Designing a minibinder against a Chondromyces gas vesicle protein

The site on this gas vesicle protein from Chondromyces poses a problem of mixed chemistry. Its helices present leucines, valines and small residues, while the neighboring loops and strands carry charged and aromatic groups. A binder must cover the nonpolar surface without stranding polar groups away from water. All structures and binding outcomes here come from computation, and none has been measured.

Target sequence: MSERTDQEEILPLLLRPLVAVGVTIRLTFHTQGLLMSGVLISEGEYLKRLLEQVIAGTRAAEGEQSKAVAEGLEGLRAQVMALPEEVDGTAPFLHFRDVRIHYGVGTDRTATLWRVRSSAIDGISLESLDHERRFS

Starting binder, a minibinder of 85 residues: SEAERYLEREARRDPRAAEAYRAVRKAKEVARRANEEAHRLLEELFDSLYSLYERRARRADGEDRERLKRAFIEELRQLYEKINR

Predicted starting complex, target first:
């Protein structure tokens, strides 16, 4: 059995209950050759925030069609908010907000939201990488 | 996109799925005129919703499974109605 299969099952089982009770958890993780950090959020919170960003982006465009699309997406919001939180290991993704991509030199890149397959995570830490650099 | 491929398949036999498919395509086109990131985020939104409903449908028993699939289609069909008002 591969190490990735075990991490895929264990990581969601350990972390999701904490998010469900409202604990804020910032993780540093490796995926596909990138070192990243972000705040772990539920799939429901990810969807809510994603919808908010899309509505705002769509409204920035002028025109009646942009307004109609934004209003339609607002109608979808109530249904997204009603989706229950998933705490078991069936979801294949972890979801993050306030993501930083750490290139090691120069300015880090940021993303407001990021979704990553659990099986694509090679390593994980609860401590900020910036704190370790500061003290080392 | 997975959501679009699913809706396109269902559209061949279900007019409501055809409306949902057109809504998703139209919403993405309108969002792209706003900016390319909005287009990508909207595609991600629809795919994430599809993934959620599909996972729940897999765990559900027969009649509940079909009800969940129809619910996904109906939610996106309602977007079509709002776009065309």
């Amino acid at each position: 059995m591969s190490e990735r299969t075990d991490q895929e099952e264990i990581l969601p089982l350990l972390l999701r209950p904490l998010v469900a009770v409202g604990v804020t958890i910032r993780l540093t993780f490796h995926t596909q050759g990138l070192l990243m950090s972000g705040v772990l959020i539920s799939e429901g919170e990810y969807l809510k925030r994603l919808l908010e960003q899309v509505i705002a982006g769509t409204r920035a465009a002028e025109g009646e069609q942009s307004k109609a699309v934004a209003e339609g997406l607002e109608g979808l919001r109530a249904q997204v908010m009603a989706l229950p939180e998933e705490v078991d290991g069936t979801a294949p993704f972890l979801h993050f907000r306030d993501v930083r991509i750490h290139y090691g030199v120069g300015t880090d890149r940021t993303a407001t939201l990021w979704r990553v397959r659990s099986s694509a995570i090679d390593g994980i830490s609860l401590e900020s990488l910036d704190h370790e650099r500061r003290f080392s | 996109s997975e959501a679009e491929r699913y809706l396109e398949r269902e559209a061949r036999r279900d007019p409501r799925a055809a409306e949902a498919y057109r809504a998703v395509r139209k919403a993405k086109e309108v969002a792209r005129r706003a900016n390319e990131e909005a287009h990508r985020l909207l595609e991600e939104l629809f795919d994430s919703l599809y993934s959620l409903y599909e996972r729940r449908a897999r765990r559900a028993d027969g009649e509940d499974r079909e009800r969940l699939k129809r619910a996904f289609i109906e939610e996106l069909r309602q977007l079509y109605e709002k776009i065309n008002r």

In the starting model, binder helix 2 lies against target A61, Q65, S66 and V69. Helix 3 runs across target L50, L51 and V54 toward the acidic loop bearing E86 and D88, and helix 4 meets target V69, G72 and Q79. Every change is made in the binder, and each mutant is built on and compared with the running best, initially this design.

1. L45N with E75I greatly weakens predicted binding. In the starting design, binder L45 on helix 3 rests against target L50 and L51, and binder E75 on helix 4 against target Q79. The mutant cannot be placed reliably on the target. An amide among leucines would lack hydrogen-bond partners, a plausible cause, but the two changes cannot be separated.

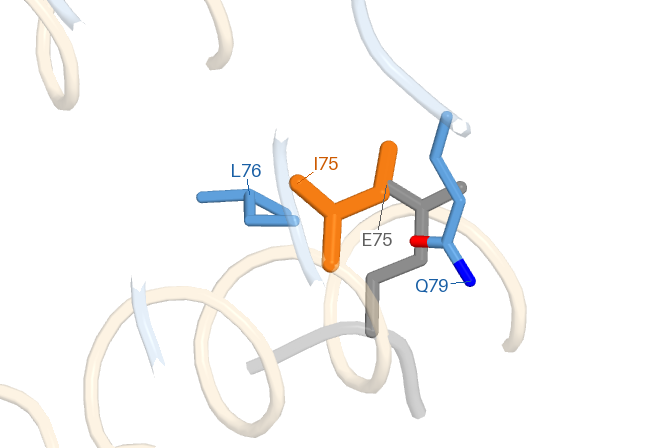
E75I near target L76 and Q79, with the mutant laid onto the earlier design's pose; the old side chain is gray, the new one orange and the target's residues blue. Each close-up shows one of several predicted models, with close polar atoms joined by dashes; the text follows the consensus of the predictions, so the two can differ.

2. V30I versus the running best is predicted to be equivalent. On binder helix 2, valine and isoleucine both sit against target Q65, S66 and V69. Both are nonpolar and beta-branched, and the extra carbon finds no new partner. Valine stays.

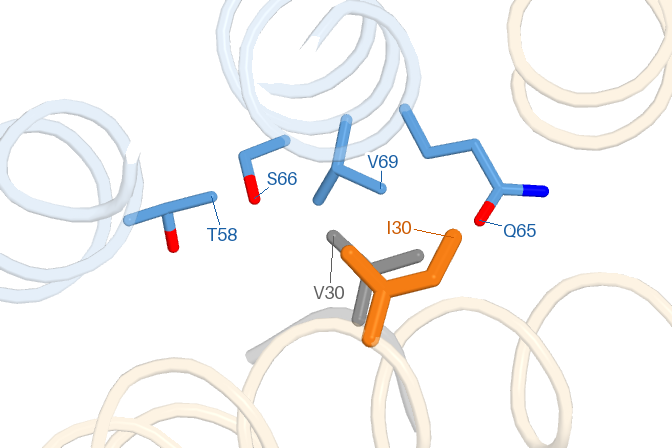
V30I beside target T58, Q65, S66 and V69.

3. The predicted affinity of L49F is severely compromised. Binder L49, on helix 3, only grazes target L47, L76, V80 and L83, and phenylalanine grazes target L47, L76 and Q79. Such light contacts hardly explain so large a loss. Perhaps the rigid ring fits poorly where a smaller, more flexible chain can settle.

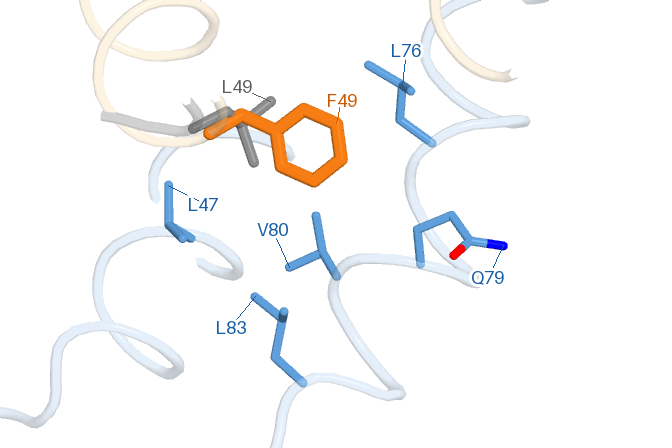
L49F with target L47, L76, Q79, V80 and L83.

4. E75D, on binder helix 4, favors binding to the target in the prediction. Aspartate keeps the charge on a shorter chain and lies against target Q79, as glutamate does. Elsewhere, binder E44 loses its hydrogen bond to target Y46, and binder R59 its salt bridge to target D88, so the contacts do not account for the gain. This mutant becomes the running best.

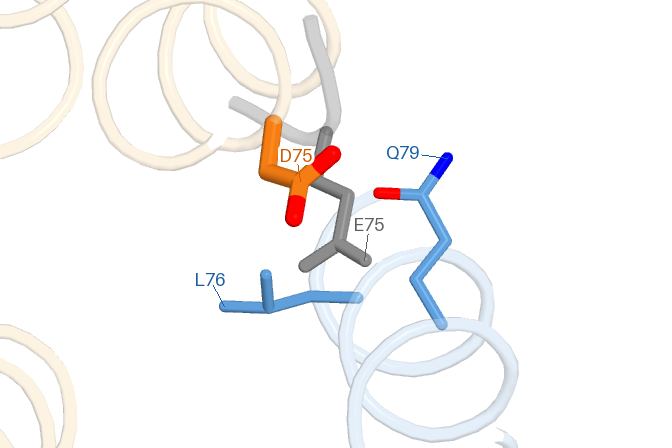
E75D next to target L76 and Q79.

5. With L41Y and L52M, predicted affinity is maintained. Both lie on binder helix 3. Tyrosine covers target L50 as leucine does, and methionine presses against target E43, L47 and L83, which L52 only brushes. Binder E44 regains its bond to target Y46 and binder L49 engages target L47, but binder S48 loses its hydrogen bond to target R115. Gains and losses may cancel, and neither change is kept.

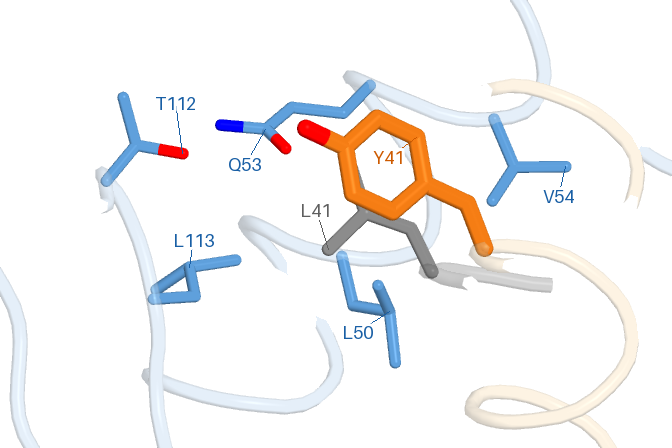
L41Y with target L50, Q53, V54, T112 and L113.

6. V30A with S48A sharply weakens predicted binding, leaving no dependable model of the complex. In the running best, binder V30 covers target Q65, S66 and V69, while S48 on helix 3 hydrogen-bonds to target R115. Alanine removes nonpolar bulk from the first position and the hydroxyl from the second. Either loss, or both, could be responsible.

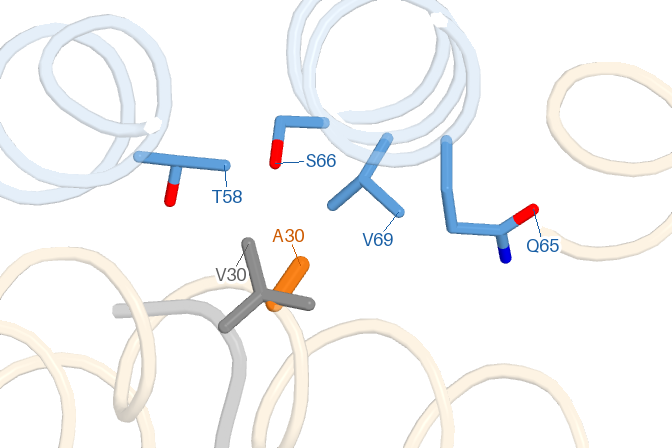
V30A beside target T58, Q65, S66 and V69.

7. D61G is computed to be equivalent to the running best. The position is in a binder loop, and neither residue has a lasting contact with the target, which probably explains the tolerance. The hydrogen bond from binder E44 to target Y46 reappears without evident benefit. Aspartate stays.

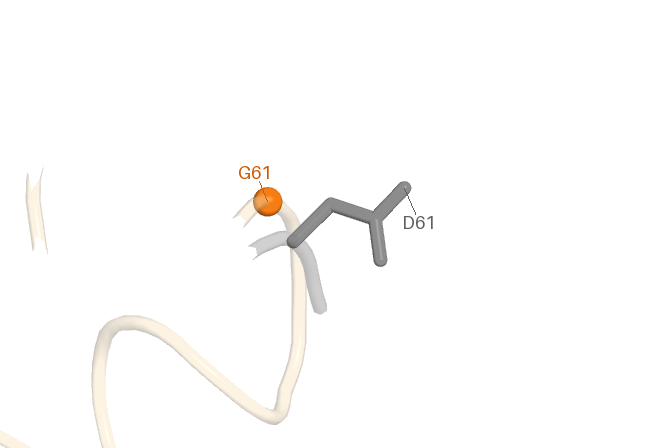
D61G, with no target residue close enough to be drawn.

8. The predicted affinity of R40E is essentially unaltered. Binder R40, on helix 3, just reaches target L113, and glutamate loses that touch. Binder E44 picks up target Y46 and L50, and binder L49 picks up target L47. Tolerating a charge reversal suggests that position 40 contributes little at this stage. The change is not kept.

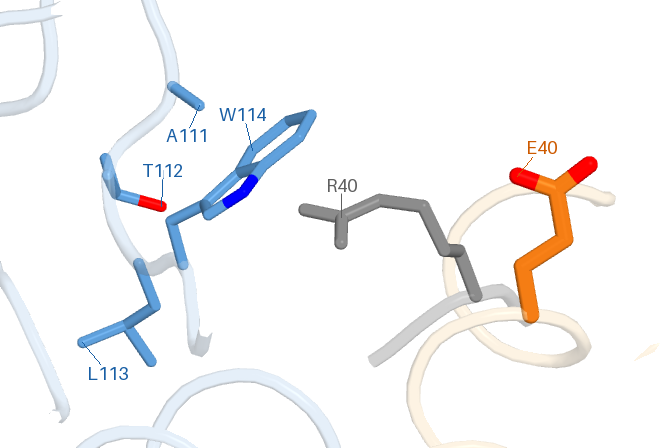
R40E near target A111, T112, L113 and W114.

9. L41A with L76T strongly disfavors binding in the prediction. Binder L41 covers target L50, whereas alanine only skims target L50, Q53 and V54. On helix 4, binder L76 meets the target's own L76, a contact that threonine gives up. Gains at binder E44 and L49, the same as in mutant 8, do not compensate. Lost nonpolar packing is the likely cause, though each change's share is unknown.

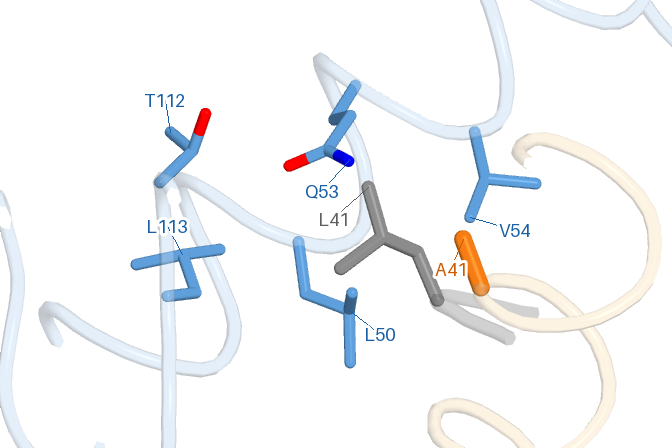
L41A with target L50, Q53, V54, T112 and L113.

10. With Y53L, predicted affinity is about maintained. Binder Y53, on helix 3, leans on target L83, and the shorter leucine does not hold that contact. Binder L49 also loses target L76 and V80, and binder R56 its hydrogen bond to the backbone of target P84, while binder L52 gains target V87. The contacts suggest a loss that the outcome does not show. Tyrosine stays.

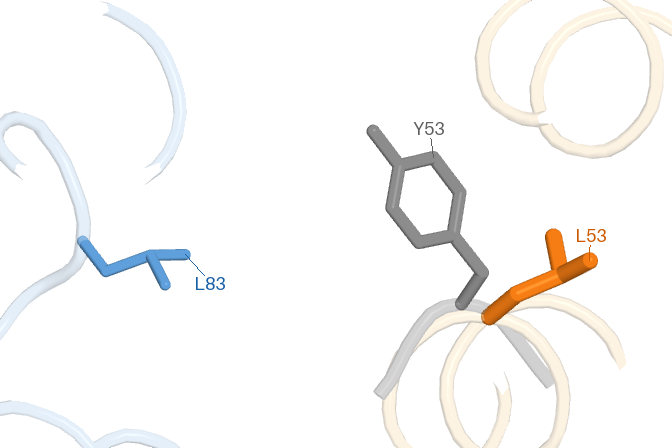
Y53L beside target L83.

11. D47E with K82Q has no appreciable effect on predicted binding. Either acid at binder position 47, on helix 3, lies at the fringe of target R115. On helix 4, glutamine rests on target G72 as lysine does, so this contact seems not to need a charge. Binder E44 gains its bond to target Y46, and binder L49 loses target L76. Neither change is carried forward.

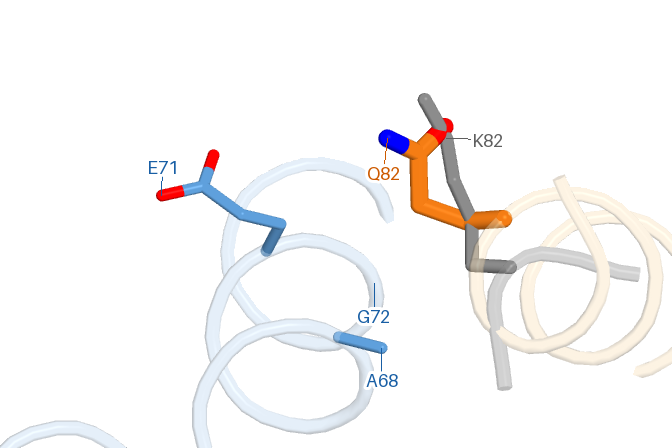
K82Q with target A68, E71 and G72.

12. L49D is predicted to be far weaker than the running best. Binder L49 by now sits against target L76 and V80, and with aspartate there the complex has no trustworthy arrangement. Burying a carboxylate against these side chains would cost its hydration. Together with L49F, this suggests that the position needs both nonpolar character and a leucine-like shape.

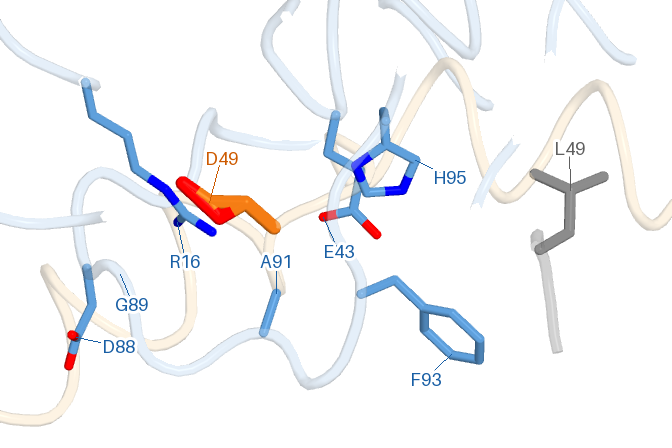
L49D, laid onto the earlier design's pose, with target residues including R16, E43, D88, F93 and H95.

13. The predicted affinity of S51E with A71S is improved. Binder S51, on helix 3, scarcely reaches target F93, but the longer glutamate lies against it, presumably through its methylene groups. Neither residue at binder position 71, on helix 4, holds a target contact. Binder R59 regains its salt bridge to target D88 and adds a hydrogen bond to target T90, and binder L49 engages target L47. Neither change is tested alone, and both enter the running best.

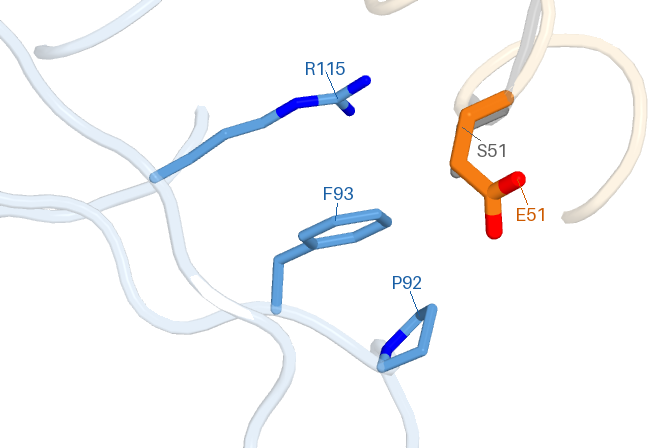
S51E with target P92, F93 and R115.

14. V30I with A38L favors binding in the prediction. Binder I30 keeps valine's partners. On helix 3, binder A38 meets target G57, and leucine extends to target V54 as well; glycine, lacking a side chain, plausibly leaves room for it. Binder K26 gains a hydrogen bond to target Q65, and binder R40 now bonds to the backbone of target L113 and lies against W114. Binder A34 loses target A61, and binder L49 loses target L47. V30I alone is neutral in mutant 2, which points toward A38L, although the background differs. Both are carried forward.

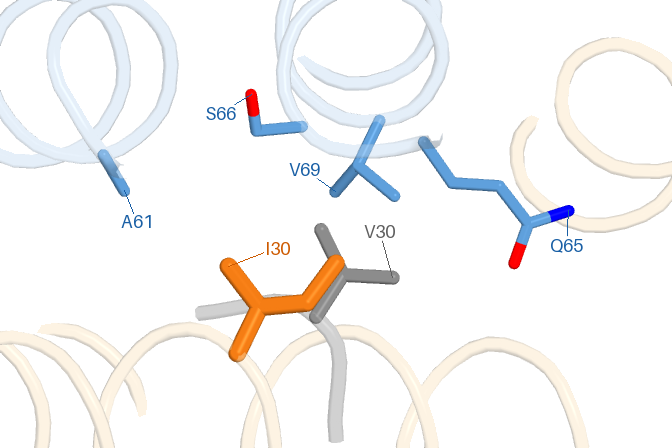
V30I with target A61, Q65, S66 and V69.

15. With L38M and S48N, predicted affinity is greatly worsened. Methionine still covers target V54 and G57. Asparagine keeps serine's hydrogen bond to target R115 and adds packing against target L47 and R115, while binder E51 gains a salt bridge to that arginine. However, binder K26 loses its bond to target Q65, and binder L79 loses target L73. The local contacts do not explain the drop; one or both changes may shift how the helices sit. Both are discarded.

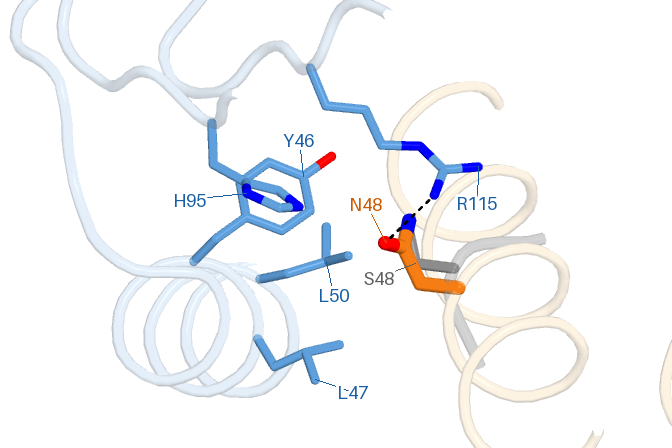
S48N with target Y46, L47, L50, H95 and R115.

16. Q78S has no appreciable effect on predicted binding. Binder Q78, on helix 4, glances off target G75 and Q79, and serine makes no persistent contact. Binder R56 also loses its packing against target L83. Position 78 appears peripheral, and glutamine stays.

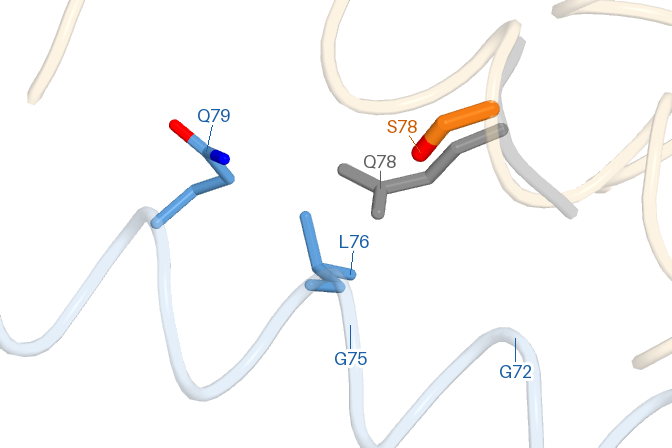
Q78S near target G72, G75, L76 and Q79.

The best design overall is mutant 14, carrying V30I, A38L, S51E, A71S and E75D. Its interface is modelled with confidence, and it is predicted to bind far better than the start.

Final binder: SEAERYLEREARRDPRAAEAYRAVRKAKEIARRANEELHRLLEELFDSLYELYERRARRADGEDRERLKRSFIEDLRQLYEKINR

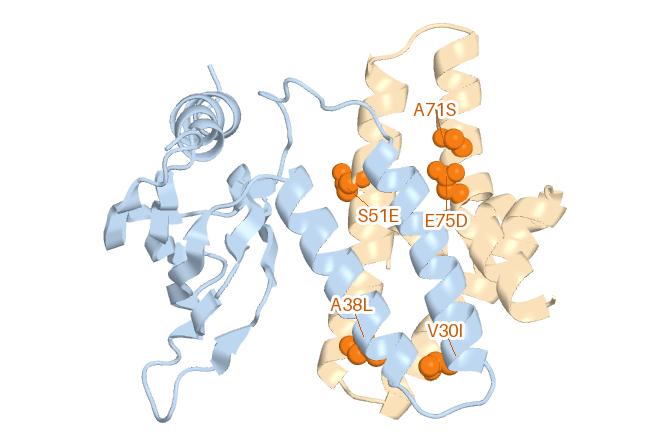
The final complex, with the target pale blue, the binder pale orange and the side chains that differ from the start as orange spheres.

The predictions favor a nonpolar center, with binder leucines 38, 41, 42, 45, 49, 76 and 79 covering target L50, L51, V54, L73, L76 and V80. Binder position 30 takes valine or isoleucine against target V69, and position 41 also accepts tyrosine, at least alongside L52M. Around this center, the favored design places binder E44 and S48 at target R115, E51 against target F93, D75 against target Q79, and R55, R56 and R59 opposite target E43, E86 and D88.

The clearest things to avoid are aspartate and phenylalanine at binder position 49. The predictions also disfavor shrinking the nonpolar side chains at 30, 41 and 76, making 45 polar, or replacing L38 or S48, though that evidence comes only from paired changes. Binder positions 61 and 78 look permissive, and added contacts alone do not ensure stronger predicted binding.